# Designing a nanobody against a beta-hydroxyacyl-ACP dehydratase

The target is a beta-hydroxyacyl-ACP dehydratase from Chromatiaceae: MTQQASIKIPADHPAFTGHFPGRPILPGVVLLDEAARCIAGALSLGPEPLWEISRLKFLRPALPGDQLDLRWSTTAAGDIRFRIERAGEALAEGVLRDATP

The starting binder is a nanobody (VHH): QVQLQESGGGLVQAGGSLRLSCAASGRTFSTYSMGWFRQAPGTEREFVAAITSNRRIIYYADSVKGRFTISIDKAKNTVYLQMNSLKPEDTAVYYCAAGADFFSADGSKYWGQGTQVTVSS

Predicted structure:
């Protein structure tokens, strides 16, 4: 079953500071953290799940003010495939596995 | 100001284990993702493993998945790389790294000085 959420990238997100002057780009790992937080919340997981990510691709950068679409589905093995898009164009995708001890 | 200091390298026989440590300056873990890269003679520096600043996401290079484990002790401001089932191909200088844009080609990273790992047959 595919699930969805929206991610808003605030134009004043602190991760833009110094990254990069005149050309603000959200760091890829921050985008991953936003997506993982959304998924953990939707699945009612604990406050600090540990995720192992695989098949990670960063295709396009997220920018200040972006409205992004997050889609994910859980495999039979319990892994989570996700894809992040802006207006139908992919920014990132990958597979999360719950690695919480 | 980010300062990184690696330790724990050495000589080990194939099949053996080593644990690398990287001590980081006080605010590094709250600001940056942390990880490990390595560089063998005659090659480009390659990604090994990373953990995000909030410790919620881990990523491994395919060549080390299942053998290496990255972890963090936030109270000690230290990131670790547990390396098991070592192979001669793992021989390299291992660098601790910190960065806000850890996986981007354009992202700035702070680097330690490196620690040598040598795996003999």
């Amino acid at each position: 079953m595919t699930q969805q959420a929206s991610i808003k990238i605030p134009a004043d997100h602190p991760a833009f500071t110094g990254h990069f002057p005149g050309r603000p780009i959200l760091p890829g790992v921050v985008l991953l953290d936003e997506a993982a937080r959304c998924i953990a919340g939707a699945l009612s997981l604990g406050p600090e799940p540990l995720w192992e990510i695989s098949r990670l691709k960063f295709l396009r950068p997220a920018l200040p003010g972006d409205q992004l679409d997050l889609r994910w589905s859980t495999t039979a093995a319990g892994d989570i495939r996700f894809r992040i898009e802006r207006a139908g164009e992919a920014l990132a995708e990958g597979v999360l596995r719950d690695a919480t001890p | 100001q980010v300062q990184l200091q690696e330790s724990g390298g050495g000589l080990v026989q194939a099949g053996g284990s080593l644990r690398l440590s990287c001590a980081a300056s006080g605010r590094t873990f709250s600001t940056y993702s942390m990880g490990w890269f390595r560089q063998a003679p005659g090659t480009e520096r390659e990604f090994v493993a990373a953990i995000t600043s909030n410790r919620r996401i881990i990523y491994y290079a395919d060549s080390v998945k299942g053998r290496f484990t990255i972890s963090i002790d936030k109270a000690k401001n230290t990131v670790y790389l547990q390396m098991n089932s070592l192979k001669p191909e793992d021989t390299a200088v291992y660098y601790c790294a910190a960065g806000a844009d850890f996986f981007s080609a354009d992202g700035s990273k702070y680097w330690g000085q490196g620690t040598q790992v040598t795996v003999s047959s």

Numbering is sequential along each chain, without an antibody scheme. The site spans the target's Trp51–Ile53 strand, the loop before it, and a helix carrying Val29, Leu32, Asp33 and Arg37. The binder's CDR2 pairs with the strand, while CDR3 reaches target His19, Val29 and Phe58.

All structures here, and every gain, loss or preservation of binding, come from computation rather than measurement. Each design makes its replacements in the best design so far and is compared with it.

## The CDR2 strand and nearby loops

Q: What consequence does R56D have for binding?

A: Predicted binding becomes weaker. Binder Arg56 hydrogen-bonds to the backbones of target Pro47 and Trp51, though it lies near the like-charged Arg37. The aspartate design has no reliable pose. A short, acidic side chain may be poorly suited to the neighbourhood of target Asp33 and Glu48.

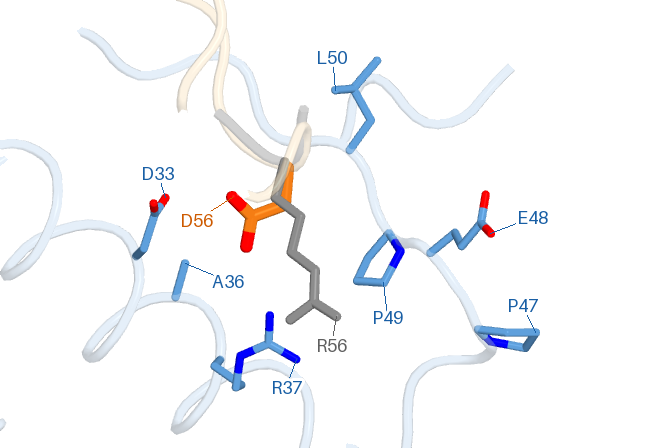
R56D near target Asp33, Arg37 and Pro47–Leu50, with the old side chain gray, the new one orange and target residues blue. The close-ups each come from a single predicted structure, whose polar contacts are dashed; the text counts only contacts that most of the models share.

Q: Is I58K tolerated without loss of affinity?

A: No, predicted affinity falls sharply. Binder Ile58 rests on target Leu50 and pairs its backbone with Trp51 and Ile53. With lysine, no convincing complex emerges, perhaps because a long, charged side chain unsettles this pairing.

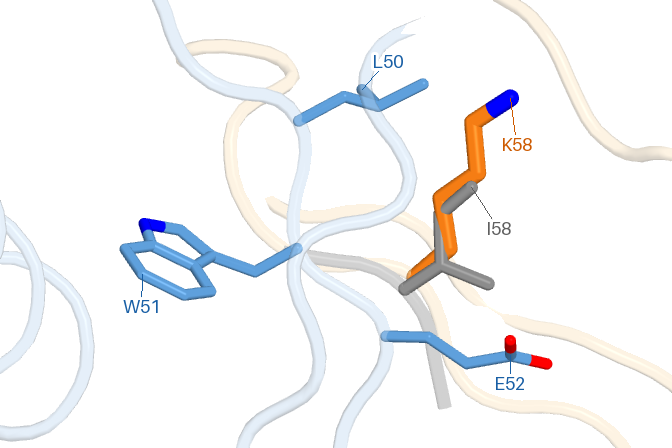
I58K beside target Leu50, Trp51 and Glu52.

Q: Does F102L make the association less stable?

A: No, computed stability is about the same. Phe102 in the binder's CDR3 only grazes target Val29, and leucine makes no lasting contact. The aromatic ring itself seems dispensable, but Phe102 stays.

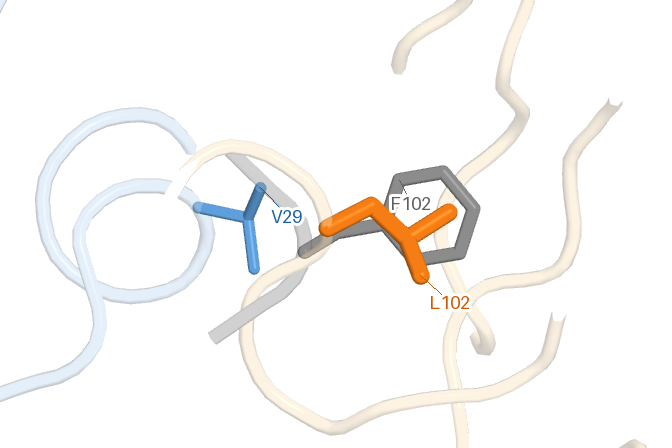
F102L near target Val29.

Q: What does S53A do to binding?

A: Predicted binding is essentially unchanged. Neither serine nor alanine at this CDR2 position engages the target consistently. Binder Tyr59 loses its packing on target Ser54, and binder Asp101 its packing on His19, at no apparent cost. Serine is retained.

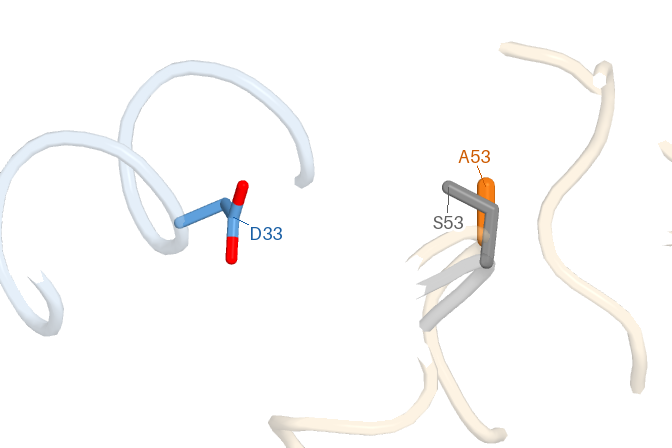
S53A near target Asp33.

Q: Can the binder take T52H and D101M together without losing affinity?

A: No, a large loss is predicted. Binder Thr52 in CDR2 brushes target Val29, while Asp101 in CDR3 hydrogen-bonds to target His19 and the Gly28 backbone. The new design has no dependable pose. Histidine may crowd the interface, and methionine cannot reproduce aspartate's polar bonds, but their effects cannot be separated.

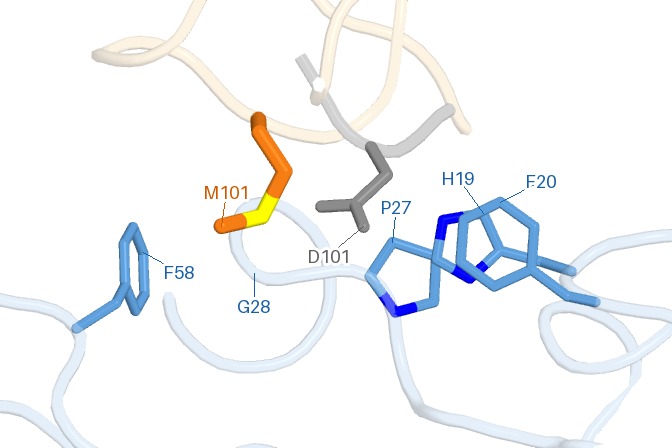
D101M among target His19, Phe20, Pro27, Gly28 and Phe58.

Q: Do S53D and I58L destabilize the association?

A: No, modelled stability hardly changes. Binder Asp53 stays clear of the target, as serine does. Binder Leu58 preserves isoleucine's packing on target Leu50 and its backbone pairing, so the replacement looks conservative. Neither replacement is carried forward.

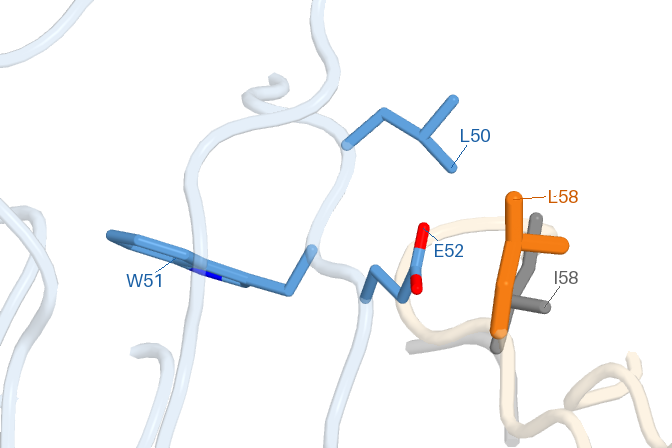
I58L beside target Leu50, Trp51 and Glu52.

Q: How does I58T affect binding?

A: Predicted binding becomes much stronger. Binder Thr58 gives up the packing on target Leu50, keeps the strand pairing, and adds a hydrogen bond to the target's Trp51 backbone. Its short side chain holds a hydroxyl close to the main chain, which probably reinforces the pairing in a way isoleucine, leucine and lysine cannot.

Elsewhere, binder Tyr32 settles against target Ala15 and Val30, while binder Tyr59 and Asp101 lose some packing. This becomes the best design so far.

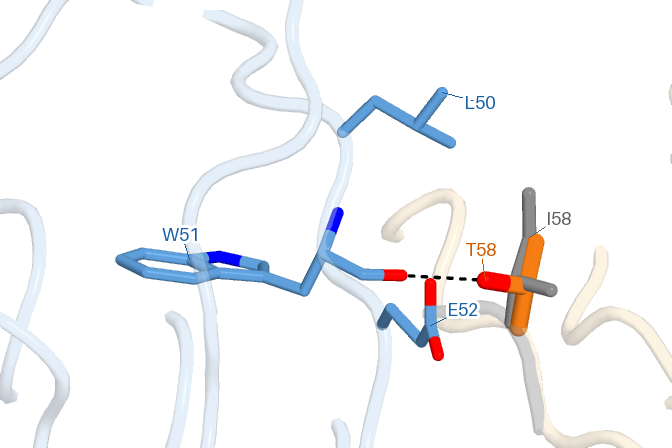
I58T beside target Leu50, Trp51 and Glu52.

## The surface around target Val29

Q: Is S33V tolerated without loss of affinity?

A: Yes, and predicted affinity even improves. Both side chains at this CDR1 position lie against target Val29, but valine plausibly offers it a better nonpolar partner. Binder Tyr32 also gains a hydrogen bond to the target's Ala15 backbone, and binder Thr52 gains one to target Asp33. S33V is carried forward.

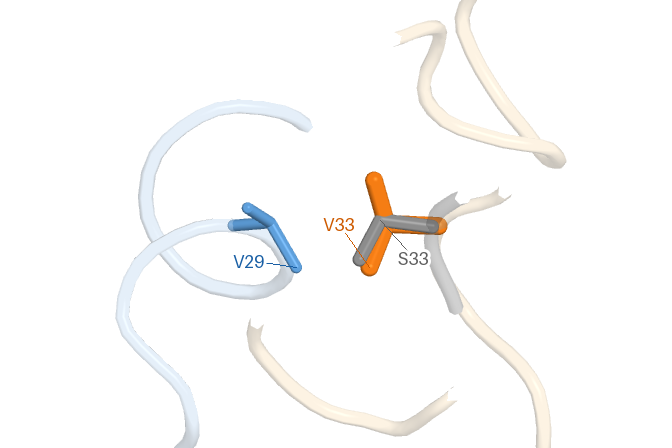
S33V against target Val29.

Q: Do Y59F and F103I together make the association less stable?

A: No, it is predicted to become more stable. Binder Tyr59 contacts target Ile53, and phenylalanine, lacking the hydroxyl, packs against Leu32 as well. In CDR3, Phe103 rests on target Phe58, whereas isoleucine rests on Val29. Binder Ser104 now meets target Phe58, and binder Asp101 packs against Pro27 and Val29.

A closer fit to this hydrophobic surface is a reasonable explanation, though neither replacement can be credited alone. Both join the best design so far.

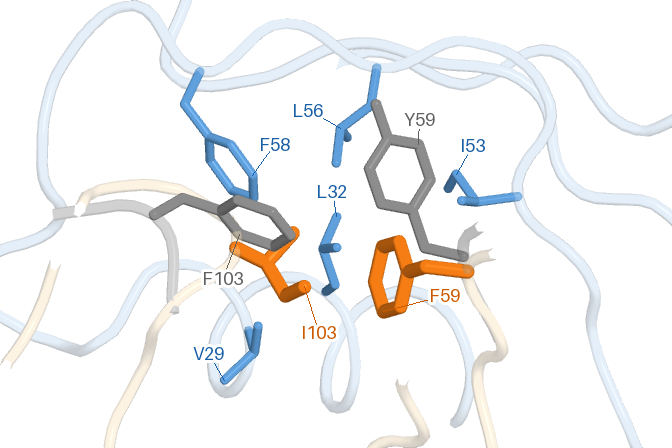
Y59F and F103I with target Val29, Leu32, Ile53, Leu56 and Phe58.

## CDR2 between target Asp33 and Leu50

Q: What consequence does I51L have for binding?

A: Predicted binding becomes far weaker. Binder Ile51 only skims target Leu50, and leucine makes no persistent contact, which hardly explains so large a loss. However, binder Thr52 loses target Val29 and Asp33, and binder Asn54 and Ile57 engage Asp33 instead. Isoleucine may therefore help hold CDR2 in shape.

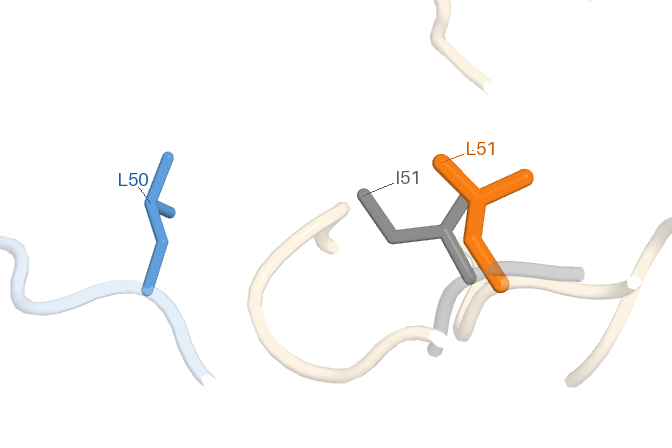
I51L near target Leu50.

Q: Is affinity preserved with R55G?

A: No, computed affinity drops steeply. Binder Arg55 lies against target Asp33 and Arg37, despite sharing the latter's charge, while glycine just grazes Leu50. Binder Thr52 again loses Val29 and Asp33, and a new salt bridge from binder Arg56 to Asp33 does not compensate. Lost packing and a more flexible loop probably outweigh any relief from repulsion.

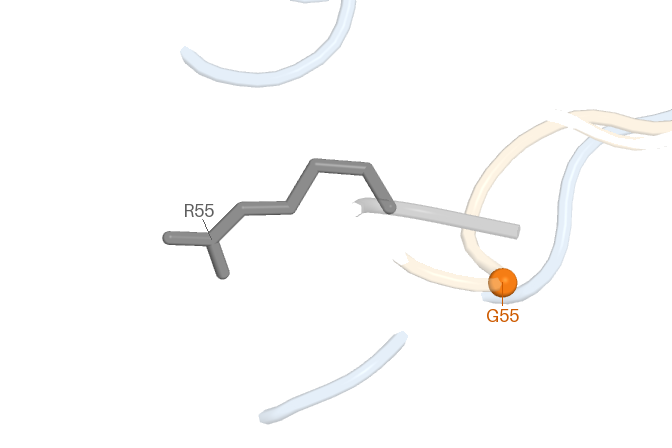
R55G, with the old binder laid onto the new pose and no target residue close enough to be drawn.

Q: Does combining R56S and T58V make the association less stable?

A: Yes, much less stable in the prediction. In the best design so far, binder Arg56 forms a salt bridge with target Glu48, hydrogen-bonds to its backbone and lies on Leu50. Serine loses these contacts and bonds to target Asp33 instead. Binder Val58 packs against target Leu50 and Glu52 but lacks threonine's extra bond to Trp51.

Backbone pairing survives, and binder Arg55 takes over the bridge to Glu48 while leaving Asp33. This design alone cannot apportion the loss.

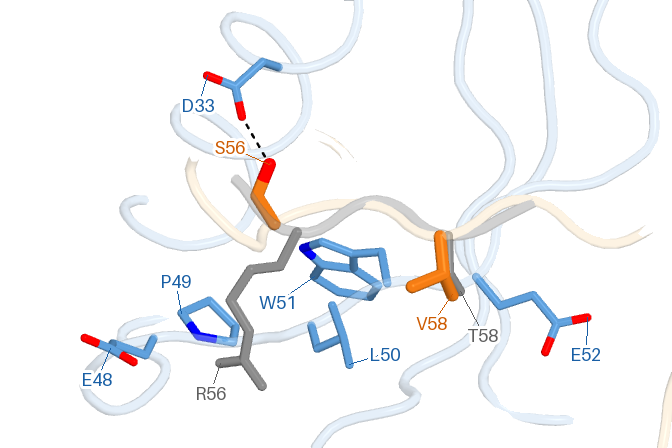
R56S and T58V with target Asp33 and Glu48–Glu52.

## The paired strand and CDR3

Q: What happens to binding with T58V and F102G?

A: Predicted binding weakens greatly. Binder Val58 again trades the extra hydrogen bond for nonpolar contact. Binder Phe102 has no regular target contact, and glycine only brushes target Pro21, Leu26, Pro27 and Val29. The pose shifts, with binder Tyr32 reaching target Asp33 as binder Thr52 and Arg55 lose it. Either replacement could contribute.

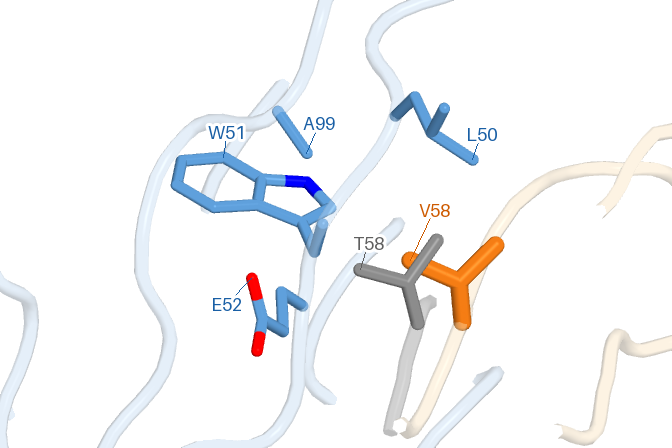
T58V with target Leu50, Trp51, Glu52 and Ala99.

Q: Is R56S alone tolerated without loss of affinity?

A: No, affinity is expected to fall. Binder Ser56 keeps the backbone pairing with target Trp51 but loses Glu48 and Leu50. Since aspartate also fares poorly here, arginine's reach and positive charge both seem useful.

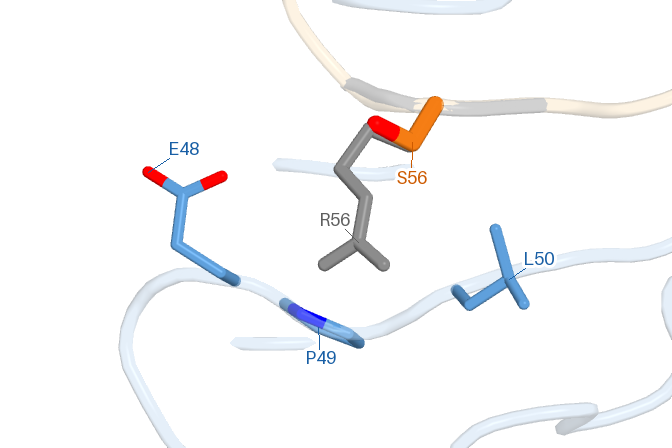
R56S near target Glu48, Pro49 and Leu50.

Q: Does T58V by itself make the association less stable?

A: Yes, computed stability declines. Valine is nearly threonine's shape, with a methyl in place of the hydroxyl. It keeps the strand pairing and touches target Glu52, but the extra bond to Trp51 disappears, and binder Thr52 loses target Val29 and Asp33. This supports the inference that the hydroxyl matters beyond size or branching.

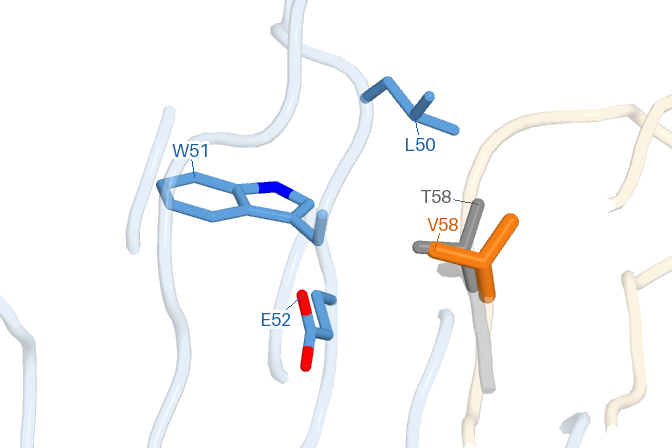
T58V beside target Leu50, Trp51 and Glu52.

Q: What consequence does F102G alone have for binding?

A: Predicted binding becomes far weaker, and no trustworthy pose is found. Target contacts cannot explain this, since binder Phe102 has no stable ones. Leucine is tolerated here in the starting design, so a bulky hydrophobic side chain may support CDR3's shape, which glycine would loosen.

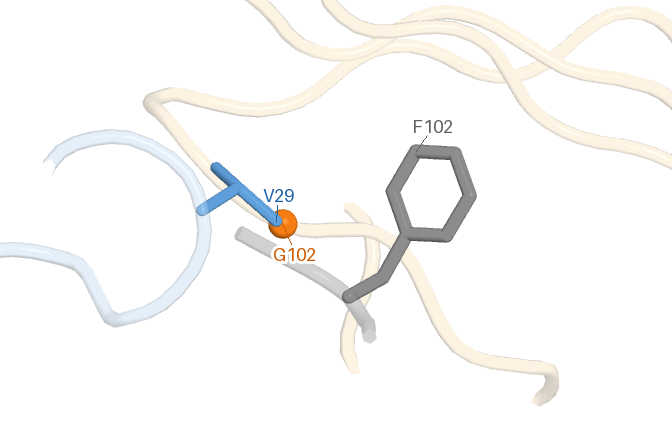
F102G near target Val29, with the variant laid onto the earlier design's pose.

Q: Are R56S and S104G tolerated together?

A: No, much of the predicted affinity is lost. Binder Ser56 retains target Leu50 and the backbone pairing but loses Glu48. Binder Gly104 gives up serine's contact with target Phe58, which binder Ile103 now touches. The loss exceeds that of R56S alone, suggesting a further cost from glycine, although S104G is not tested separately.

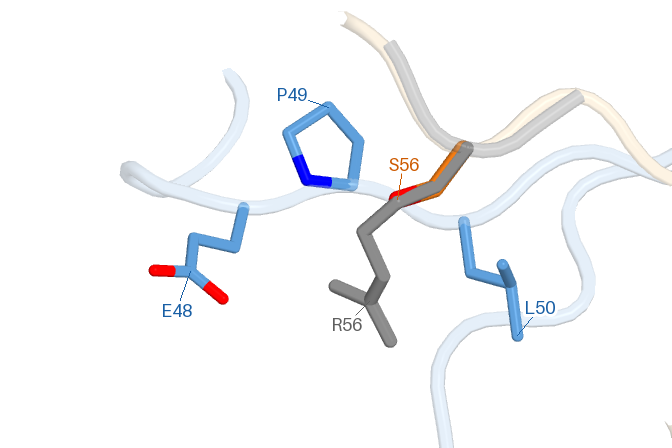
R56S near target Glu48, Pro49 and Leu50.

## What this target wants

The best design overall carries S33V, I58T, Y59F and F103I. It has a confidently modelled interface and is predicted to bind far better than the starting nanobody.

Its sequence is: QVQLQESGGGLVQAGGSLRLSCAASGRTFSTYVMGWFRQAPGTEREFVAAITSNRRITFYADSVKGRFTISIDKAKNTVYLQMNSLKPEDTAVYYCAAGADFISADGSKYWGQGTQVTVSS

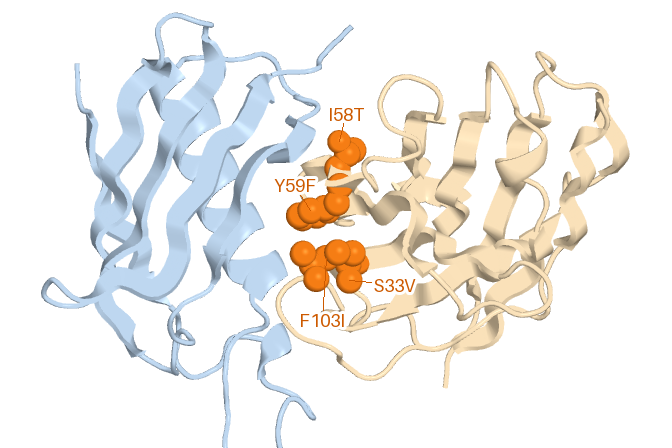
The whole final complex, with the target pale blue, the binder pale orange and side chains that differ from the start as orange spheres.

The predictions favor a CDR2 that pairs with the target's Trp51–Ile53 strand. Binder position 58 does best with a small hydroxyl-bearing side chain, threonine, and position 56 with a long, positive one that reaches target Glu48. Binder Arg55 and Thr52 hold target Asp33, and binder Tyr60 rests on Glu52.

Beside the strand, the predictions favor hydrophobic side chains: binder Val33 and Ile103 on target Val29, and binder Ile57 and Phe59 on target Leu32, with Phe59 and Ile103 supported only as a pair. Binder Tyr32 and Asp101 add hydrogen bonds to the target's backbone at Ala15 and Gly28.

The predictions argue against lysine or valine at binder position 58, short side chains at 56, glycine at 55 or 102 and possibly 104, and the T52H and D101M combination. Binder position 53 appears permissive, but sparse contact is no guarantee of freedom: the models favor keeping isoleucine at 51 and a bulky hydrophobic residue at 102, probably to preserve the shape of the binding loops.